Walking a two-helix minibinder through its mutants on a GatB/YqeY domain

The target is a GatB/YqeY domain-containing protein from Clostridia, and the sequence here may be only one domain of it. The family shares its name with GatB, a subunit of an enzyme that amidates amino acids attached to tRNA.

Target sequence: MSLKDRLLEDMKAAMRDKDIIRKNTIQMARAAVLQVEKDNKVTLDDDGIIEILAKEVKKRRDTLPEYEKSGRQDLIDSLKAEIDVLLQYLPQQLTEEELEAIVKDVIQETGASSAKDIGKVMQSVLPKVKGRADGKMVNQIVKKYLG

The site lies on helices and mixes two kinds of surface. Target residues L8, M11, M15, M28, A31 and L34 offer greasy patches, while K12, R16, K23, R30 and K38 surround them with positive charge. Q27 and Q35 add polar surface.

The binder is an 87-residue minibinder, and two of its helices do the work.

Starting binder: SEIEEAFEALDEFYPILYKFADILAPEIQNEAKRKNPDGRRLRLLIAMYEIVQAAIEFADDAFLALIKEEDKDDDDDDDDKDEEEEE

Predicted starting complex, target first:
Amino acid sequence: MSLKDRLLEDMKAAMRDKDIIRKNTIQMARAAVLQVEKDNKVTLDDDGIIEILAKEVKKRRDTLPEYEKSGRQDLIDSLKAEIDVLLQYLPQQLTEEELEAIVKDVIQETGASSAKDIGKVMQSVLPKVKGRADGKMVNQIVKKYLG
Amino acid sequence: SEIEEAFEALDEFYPILYKFADILAPEIQNEAKRKNPDGRRLRLLIAMYEIVQAAIEFADDAFLALIKEEDKDDDDDDDDKDEEEEE
Repeated sequence: MSLKDRLLEDMKAAMRDKDIIRKNTIQMARAAVLQVEKDNKVTLDDDGIIEILAKEVKKRRDTLPEYEKSGRQDLIDSLKAEIDVLLQYLPQQLTEEELEAIVKDVIQETGASSAKDIGKVMQSVLPKVKGRADGKMVNQIVKKYLG
Repeated sequence: SEIEEAFEALDEFYPILYKFADILAPEIQNEAKRKNPDGRRLRLLIAMYEIVQAAIEFADDAFLALIKEEDKDDDDDDDDKDEEEEE
């Protein structure tokens, strides 16, 4: 079953269950996929859809600090719930410990030893963790070991 | 099929509604944050936003009705069988 088919079936299930947050989140994601397909006159495969879903997660993560400053707990909870729904369709997210292991391996493989090598390490790590880790966290871990 | 075409039409409707809501939401927030908000403009923007949300709800109702029609065909599709009676 393709990711596109899974999103459709899950949206139908959320409608049957009257799970409003899940339904809205999935339908917004499906709308984003459709928009890209229409704009570029393409049909996206699973990897293309994963990129769109990861972008939708990033948008919400970037908005979350502003909501936390507002103190509106209902909005914070809703936004976190939307992120959780979207993450179900992305590859399993790496823990900090797993990501550190990957970064350490790349540092060893590339021979990186100092802050001058951060860019080289980032270029090697990011493709290996695409869709499974927040790029900000990757950068923080790389700086921890090289910076 | 006609059911599949209806699903596709509804799928194309949702992006339009979400785009409209995305335009209205920051306009409401910006007006509400002003030192002296224009109350009439704010009420108009909120009313437009509520209309968009109601349209999303109607689209959801239509989608759910199509799901129920699709479920009938899977469980107990007799449309062609009723025609076989030929009465």

On the binder's helix 1, F7, Y14, P15 and Y18 pack against the target, while D11 and E12 form salt bridges with R30 and K38. On helix 2, F63 and I67 supply greasy contacts, and D60, E70 and D71 pair with K23, K12 and R16. All structures and outcomes here are computed from models and interface scores; nothing has been measured at the bench. Each mutant is compared with the baseline, meaning the best design so far.

The first mutant is K81E, near the acidic tail of the binder's helix 2. K81 has no steady contact with the target, so the edit swaps a positive charge for a negative one away from the interface. It is predicted to be tolerated, with no real change, and the baseline stays as it was. E81 finds no steady partner either. D60 loses its packing on the target's K23, but that shift doesn't move the prediction noticeably. The likely reason for the flat result is simply that position 81 sits outside the contact area.

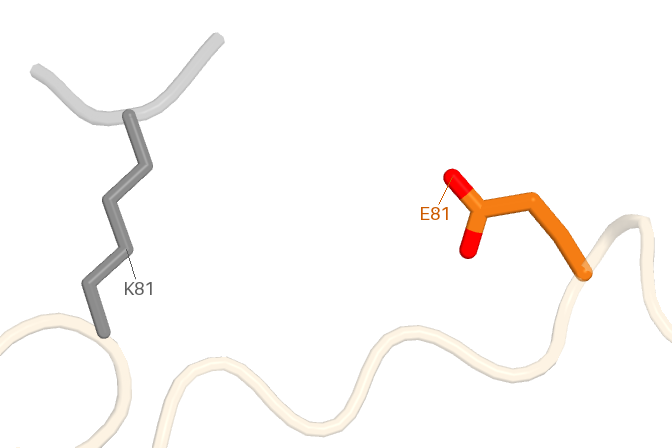
K81E on the binder, old side chain in gray and new one in orange, with no target residue (blue in these close-ups) near enough to be drawn. Each close-up shows one of several predicted models, with close polar atoms joined by dashes; the text follows the consensus of the predictions, so the two can differ.

Next is P15L, in the middle of the binder's helix 1. P15 packs on the target's A31 and nothing else. This mutant is expected to be a stronger binder, so L15 is carried forward into the baseline. L15 still packs on A31 and now also covers L34 and Q35. Nearby, Y14 picks up M11 and K19 picks up Q35, while D60 loses its packing on K23. A plausible reason is that leucine's larger greasy side chain covers more of this mostly nonpolar patch.

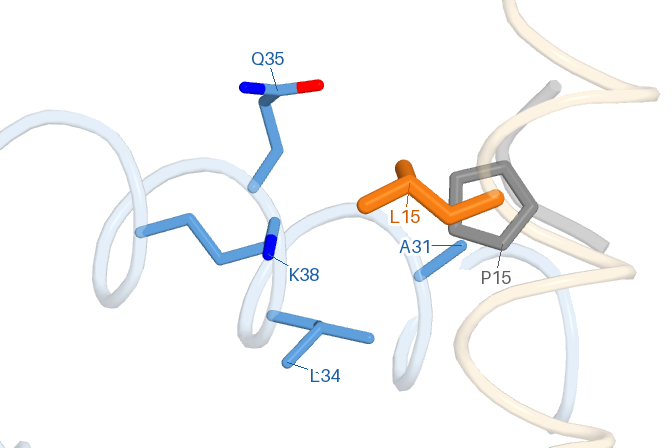
P15L on the binder, with target residues A31, L34, Q35 and K38.

D60S comes next, on the binder's helix 2. In the baseline, D60 packs on the target's M15 and forms a salt bridge with K23. The mutant comes out behind in the prediction, so D60 stays. S60 keeps only a hydrogen bond to K23, and Y14 loses its packing on M11. Serine is polar but uncharged, so the loss of charge pairing with a lysine probably accounts for the drop.

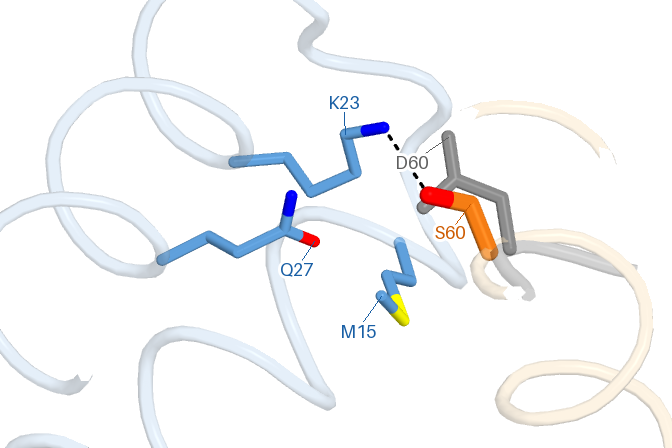
D60S on the binder, with target residues M15, K23 and Q27.

F7H/L15S changes two helix 1 positions at once. F7 packs on the target's K12, and L15 covers A31, L34 and Q35. The pair is expected to be a weaker binder, and neither edit is kept. H7 makes only slight contact with K12. S15 still packs on L34, and its backbone hydrogen-bonds to Q35, but A31 is lost; F63 gains packing on L8. Both edits replace a greasy side chain with a more polar one, which likely hurts, though the double mutant can't say which matters more.

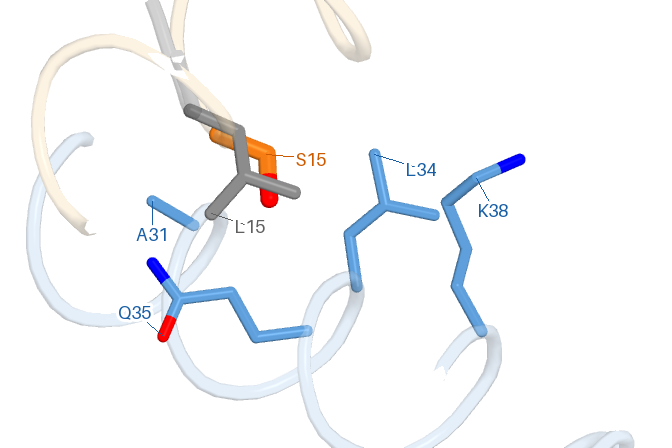
L15S, from the double mutant F7H/L15S, with target residues A31, L34, Q35 and K38.

E12D/I67V trims one side chain on each helix. E12 holds a salt bridge with the target's K38, and I67 packs on K12, M15 and R16. Together the edits are predicted to be tolerated, level with the baseline, which doesn't change. D12 keeps the salt bridge to K38, while V67 keeps K12 and R16 but lets go of M15. Both are conservative swaps, one acid for another and one branched greasy residue for a smaller one, which may be why the pair costs so little.

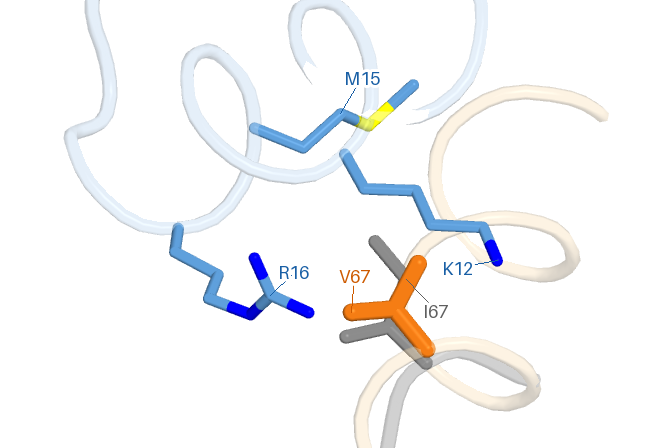
I67V, from the double mutant E12D/I67V, with target residues K12, M15 and R16.

L64Y is on helix 2, where L64 packs on the target's M15. This one lands about even with the baseline in the prediction, so L64 remains. Y64 packs on M15 just as leucine does. The aromatic ring evidently can serve as a greasy surface here too, but its extra size brings no new steady contact.

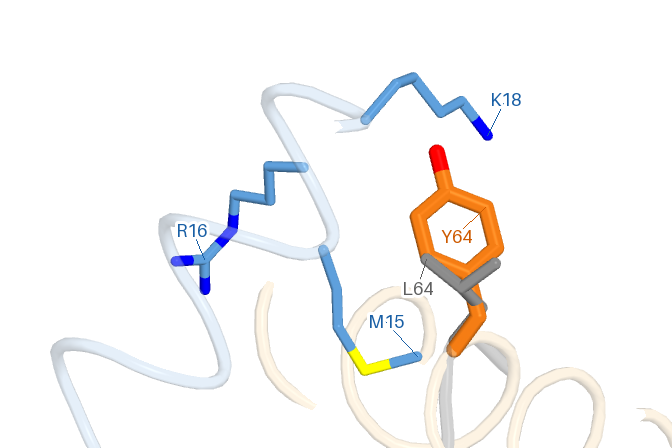
L64Y on the binder, with target residues M15, R16 and K18.

L15M/E70L returns to position 15 and adds a change on helix 2. L15 packs on A31, L34 and Q35; E70 forms a salt bridge with the target's K12. The mutant is predicted to be damaging, and the baseline stands. M15 on the binder keeps all three of the leucine's contacts and adds K38, whereas L70 has no steady contact at all. The lost charge pair with K12 is the more obvious suspect, but the two edits came together, so that remains an inference.

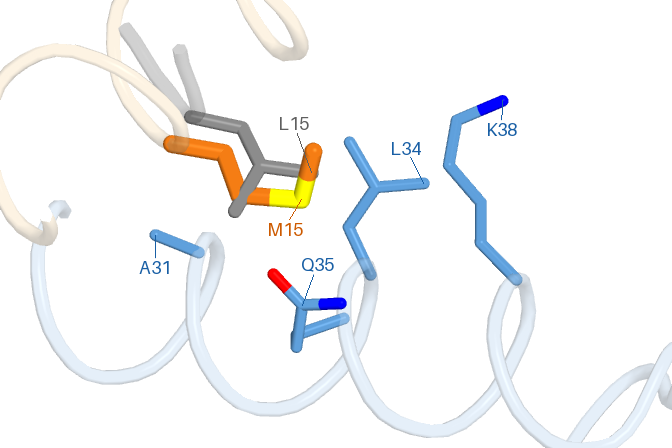
L15M, from the double mutant L15M/E70L, with target residues A31, L34, Q35 and K38.

D60F/D71E changes two acids on helix 2. D60 packs on M15 and pairs with K23, and D71 pairs with the target's R16. The prediction puts this mutant far behind, so both aspartates stay. The model can't place either new side chain reliably, so there are no contacts worth reading. Swapping an acid for a bulky, uncharged ring beside a lysine is a likely problem, but the share due to D71E is unknown.

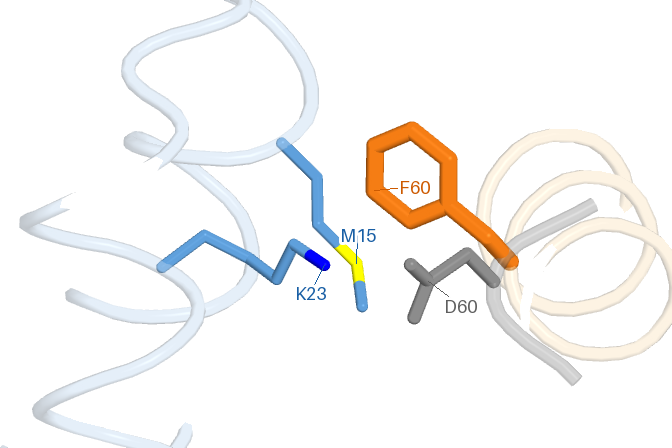
D60F, from the double mutant D60F/D71E, with target residues M15 and K23.

D11E lengthens an acid on helix 1 by one carbon. D11 forms a salt bridge with the target's R30. The longer version is expected to be a weaker binder, and D11 is retained. On paper E11 does more: it keeps the salt bridge, packs on R30 and hydrogen-bonds to Q27. The contacts don't explain the loss. Perhaps the longer side chain fits less comfortably, but that is only a guess.

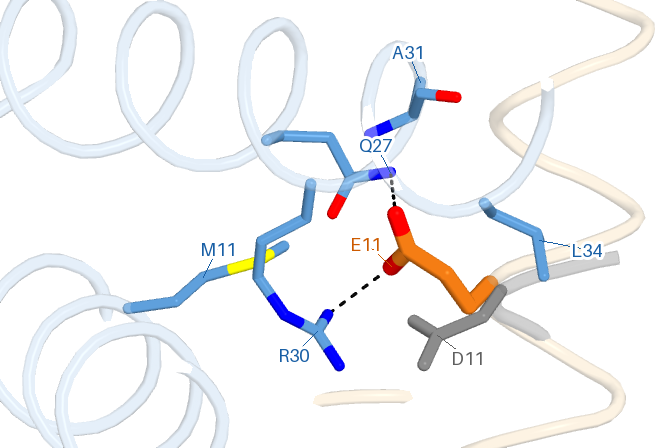
D11E on the binder, with target residues M11, Q27, R30, A31 and L34.

L15V tries a smaller greasy residue at position 15, where leucine touches A31, L34 and Q35. The change is predicted to be tolerated, with no clear gain or loss, and L15 stays in the baseline. V15 packs on the same three target residues, although L64 loses its packing on M15. Keeping a nonpolar side chain against this patch appears to be enough to hold level.

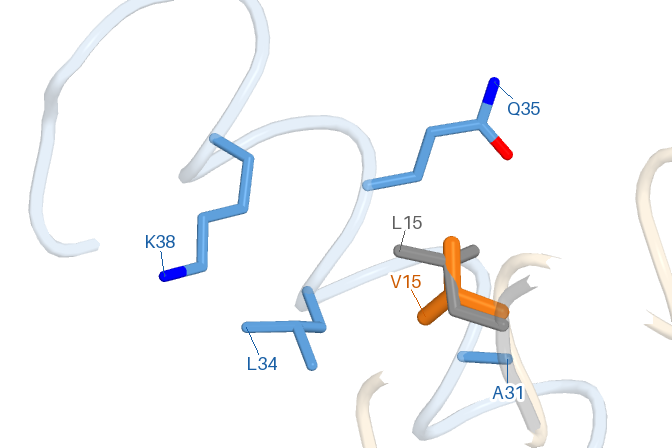
L15V on the binder, with target residues A31, L34, Q35 and K38.

D60S/K81E combines two edits already seen separately. D60 packs on M15 and pairs with K23; K81 touches nothing steadily. The combination comes out behind in the prediction and isn't adopted. S60 again has just a hydrogen bond to K23, Y14 again loses M11, and E81 remains without a steady contact. D60S alone was unfavorable against this same baseline, and K81E alone made little difference on the starting design, so the missing acid at 60 is the likelier cause.

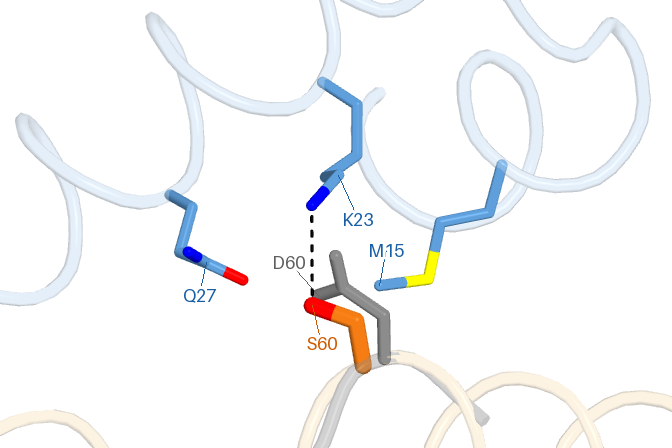
D60S, from the double mutant D60S/K81E, with target residues M15, K23 and Q27.

E70W isolates position 70, where glutamate forms its salt bridge with the target's K12. This mutant is predicted to be strongly damaging, so E70 stays. W70 does pack on L8 and K12, and F63 gains L8. In exchange, the salt bridge goes, F7 loses K12, K19 loses Q35 and I67 loses M15. A large aromatic ring in place of a charged side chain seems to disturb its neighbors as well as giving up the charge pairing.

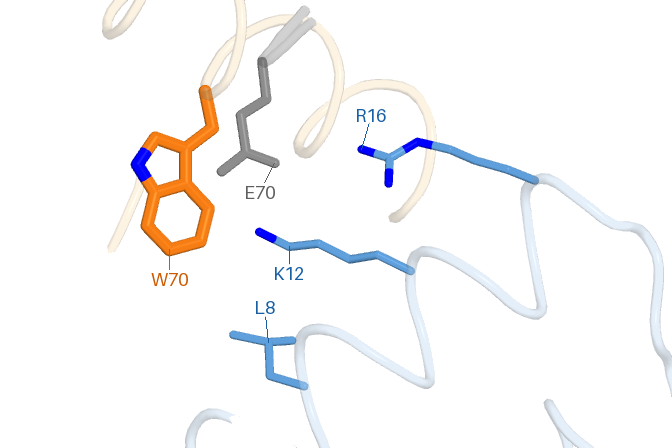
E70W on the binder, with target residues L8, K12 and R16.

L15E puts an acid at position 15, in place of the leucine that covers A31, L34 and Q35. It is predicted to be tolerated, about equal to the baseline, and leucine is kept. E15 still packs on L34 and Q35, loses A31, and forms a salt bridge with K38. The new charge pairing plausibly offsets the lost greasy contact.

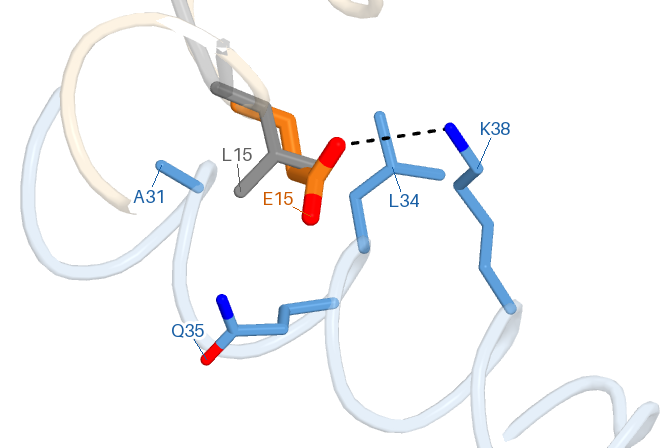
L15E on the binder, with target residues A31, L34, Q35 and K38.

F7M/R34S pairs a helix 1 edit with one in the loop. F7 packs on the target's K12, and R34 has no steady contact. The mutant is predicted to be advantageous, and both edits join the baseline. M7 still packs on K12, S34 touches nothing steadily, and Y14 loses M11. The contacts don't show where the gain comes from. Methionine's flexible, greasy side chain may suit the spot, or removing a positive charge from a binder facing a positive site may help; the two weren't separated.

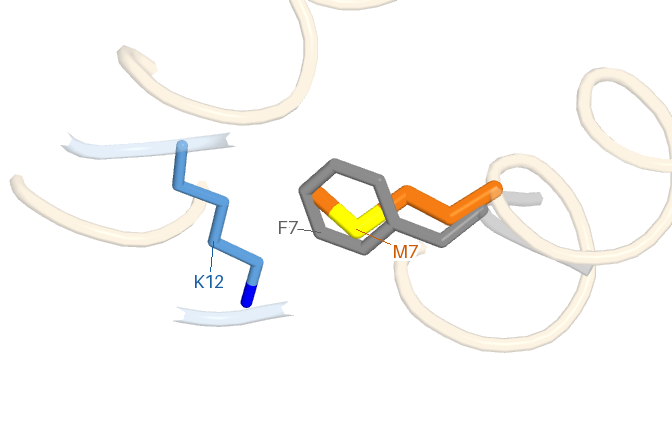
F7M, from the double mutant F7M/R34S, with target residue K12.

Y14L/Q29R alters two more helix 1 positions. Y14 packs on the target's Q27, while Q29 has no steady contact. The pair falls far behind in the prediction, so neither edit is taken up. L14 hardly reaches Q27, and R29 finds no partner. Losing the large aromatic side chain is a reasonable explanation, though an added positive charge near a positive site could contribute.

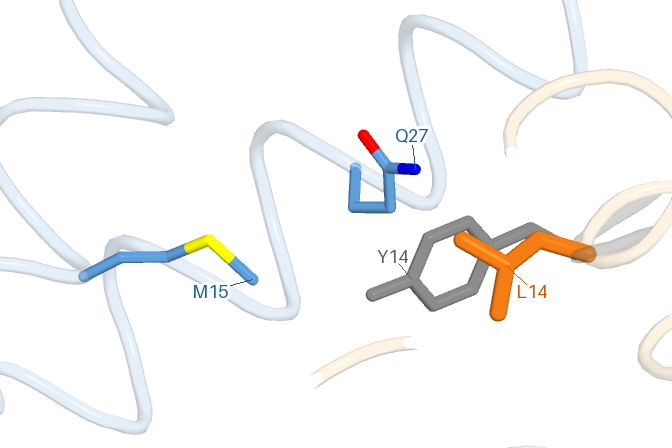
Y14L, from the double mutant Y14L/Q29R, with target residues M15 and Q27.

Q29R/D60S keeps that arginine but pairs it with serine at 60. Q29 again has no steady contact, while D60 now packs on K23 as well as pairing with it. This mutant is expected to be a weaker binder, and the baseline holds. R29 stays without a contact, and S60 retains only a hydrogen bond to K23. The result fits the earlier D60S mutants, so lost charge pairing is again the likely reason, with any effect of Q29R left open.

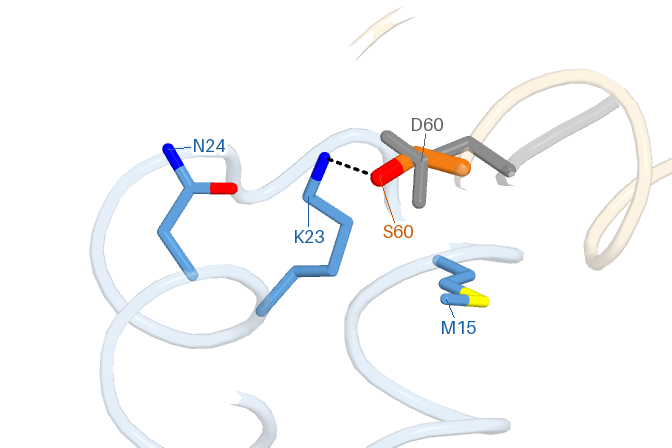
D60S, from the double mutant Q29R/D60S, with target residues M15, K23 and N24.

The best design overall is therefore the starting binder plus P15L, F7M and R34S, and it is predicted to be a far stronger binder than the start.

Final binder: SEIEEAMEALDEFYLILYKFADILAPEIQNEAKSKNPDGRRLRLLIAMYEIVQAAIEFADDAFLALIKEEDKDDDDDDDDKDEEEEE

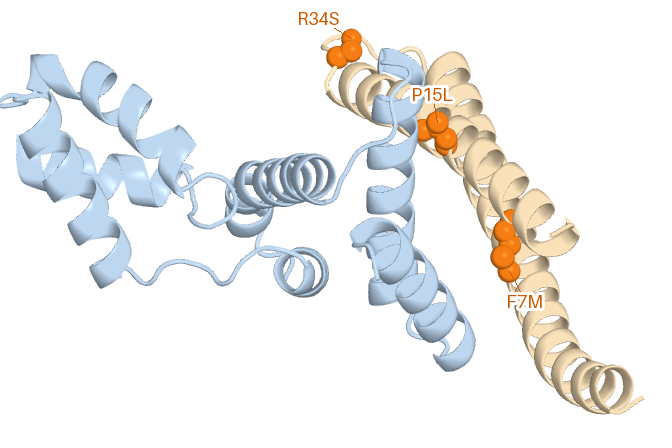
The whole final complex, target in pale blue and binder in pale orange, with the side chains that differ from the start shown as orange spheres.

What this target appears to want is a binder with acids around a greasy core. The predictions favor keeping D60 opposite K23, since serine there lost out every time, and keeping E70 opposite K12, where tryptophan did badly. D11 opposite R30 looks best left at its exact length. E12 pairs with K38, and aspartate seems acceptable there, at least alongside I67V. D71 pairs with R16 but was never tested alone. At position 15, leucine improved on proline; valine and glutamate held level with it, so the spot takes either a greasy side chain or an acid that can reach K38. Helix 2 needs nonpolar residues at 63, 64 and 67 facing M11 and M15, with some freedom in their shape at 64 and probably 67. Methionine at 7 is favored only together with R34S, and a large aromatic at 14 looks worth keeping, though that evidence also comes from a double mutant. The things to avoid are giving up an acid that faces a lysine, and assuming that more contacts always mean a better prediction: D11E and E70W both gained some and still fell behind.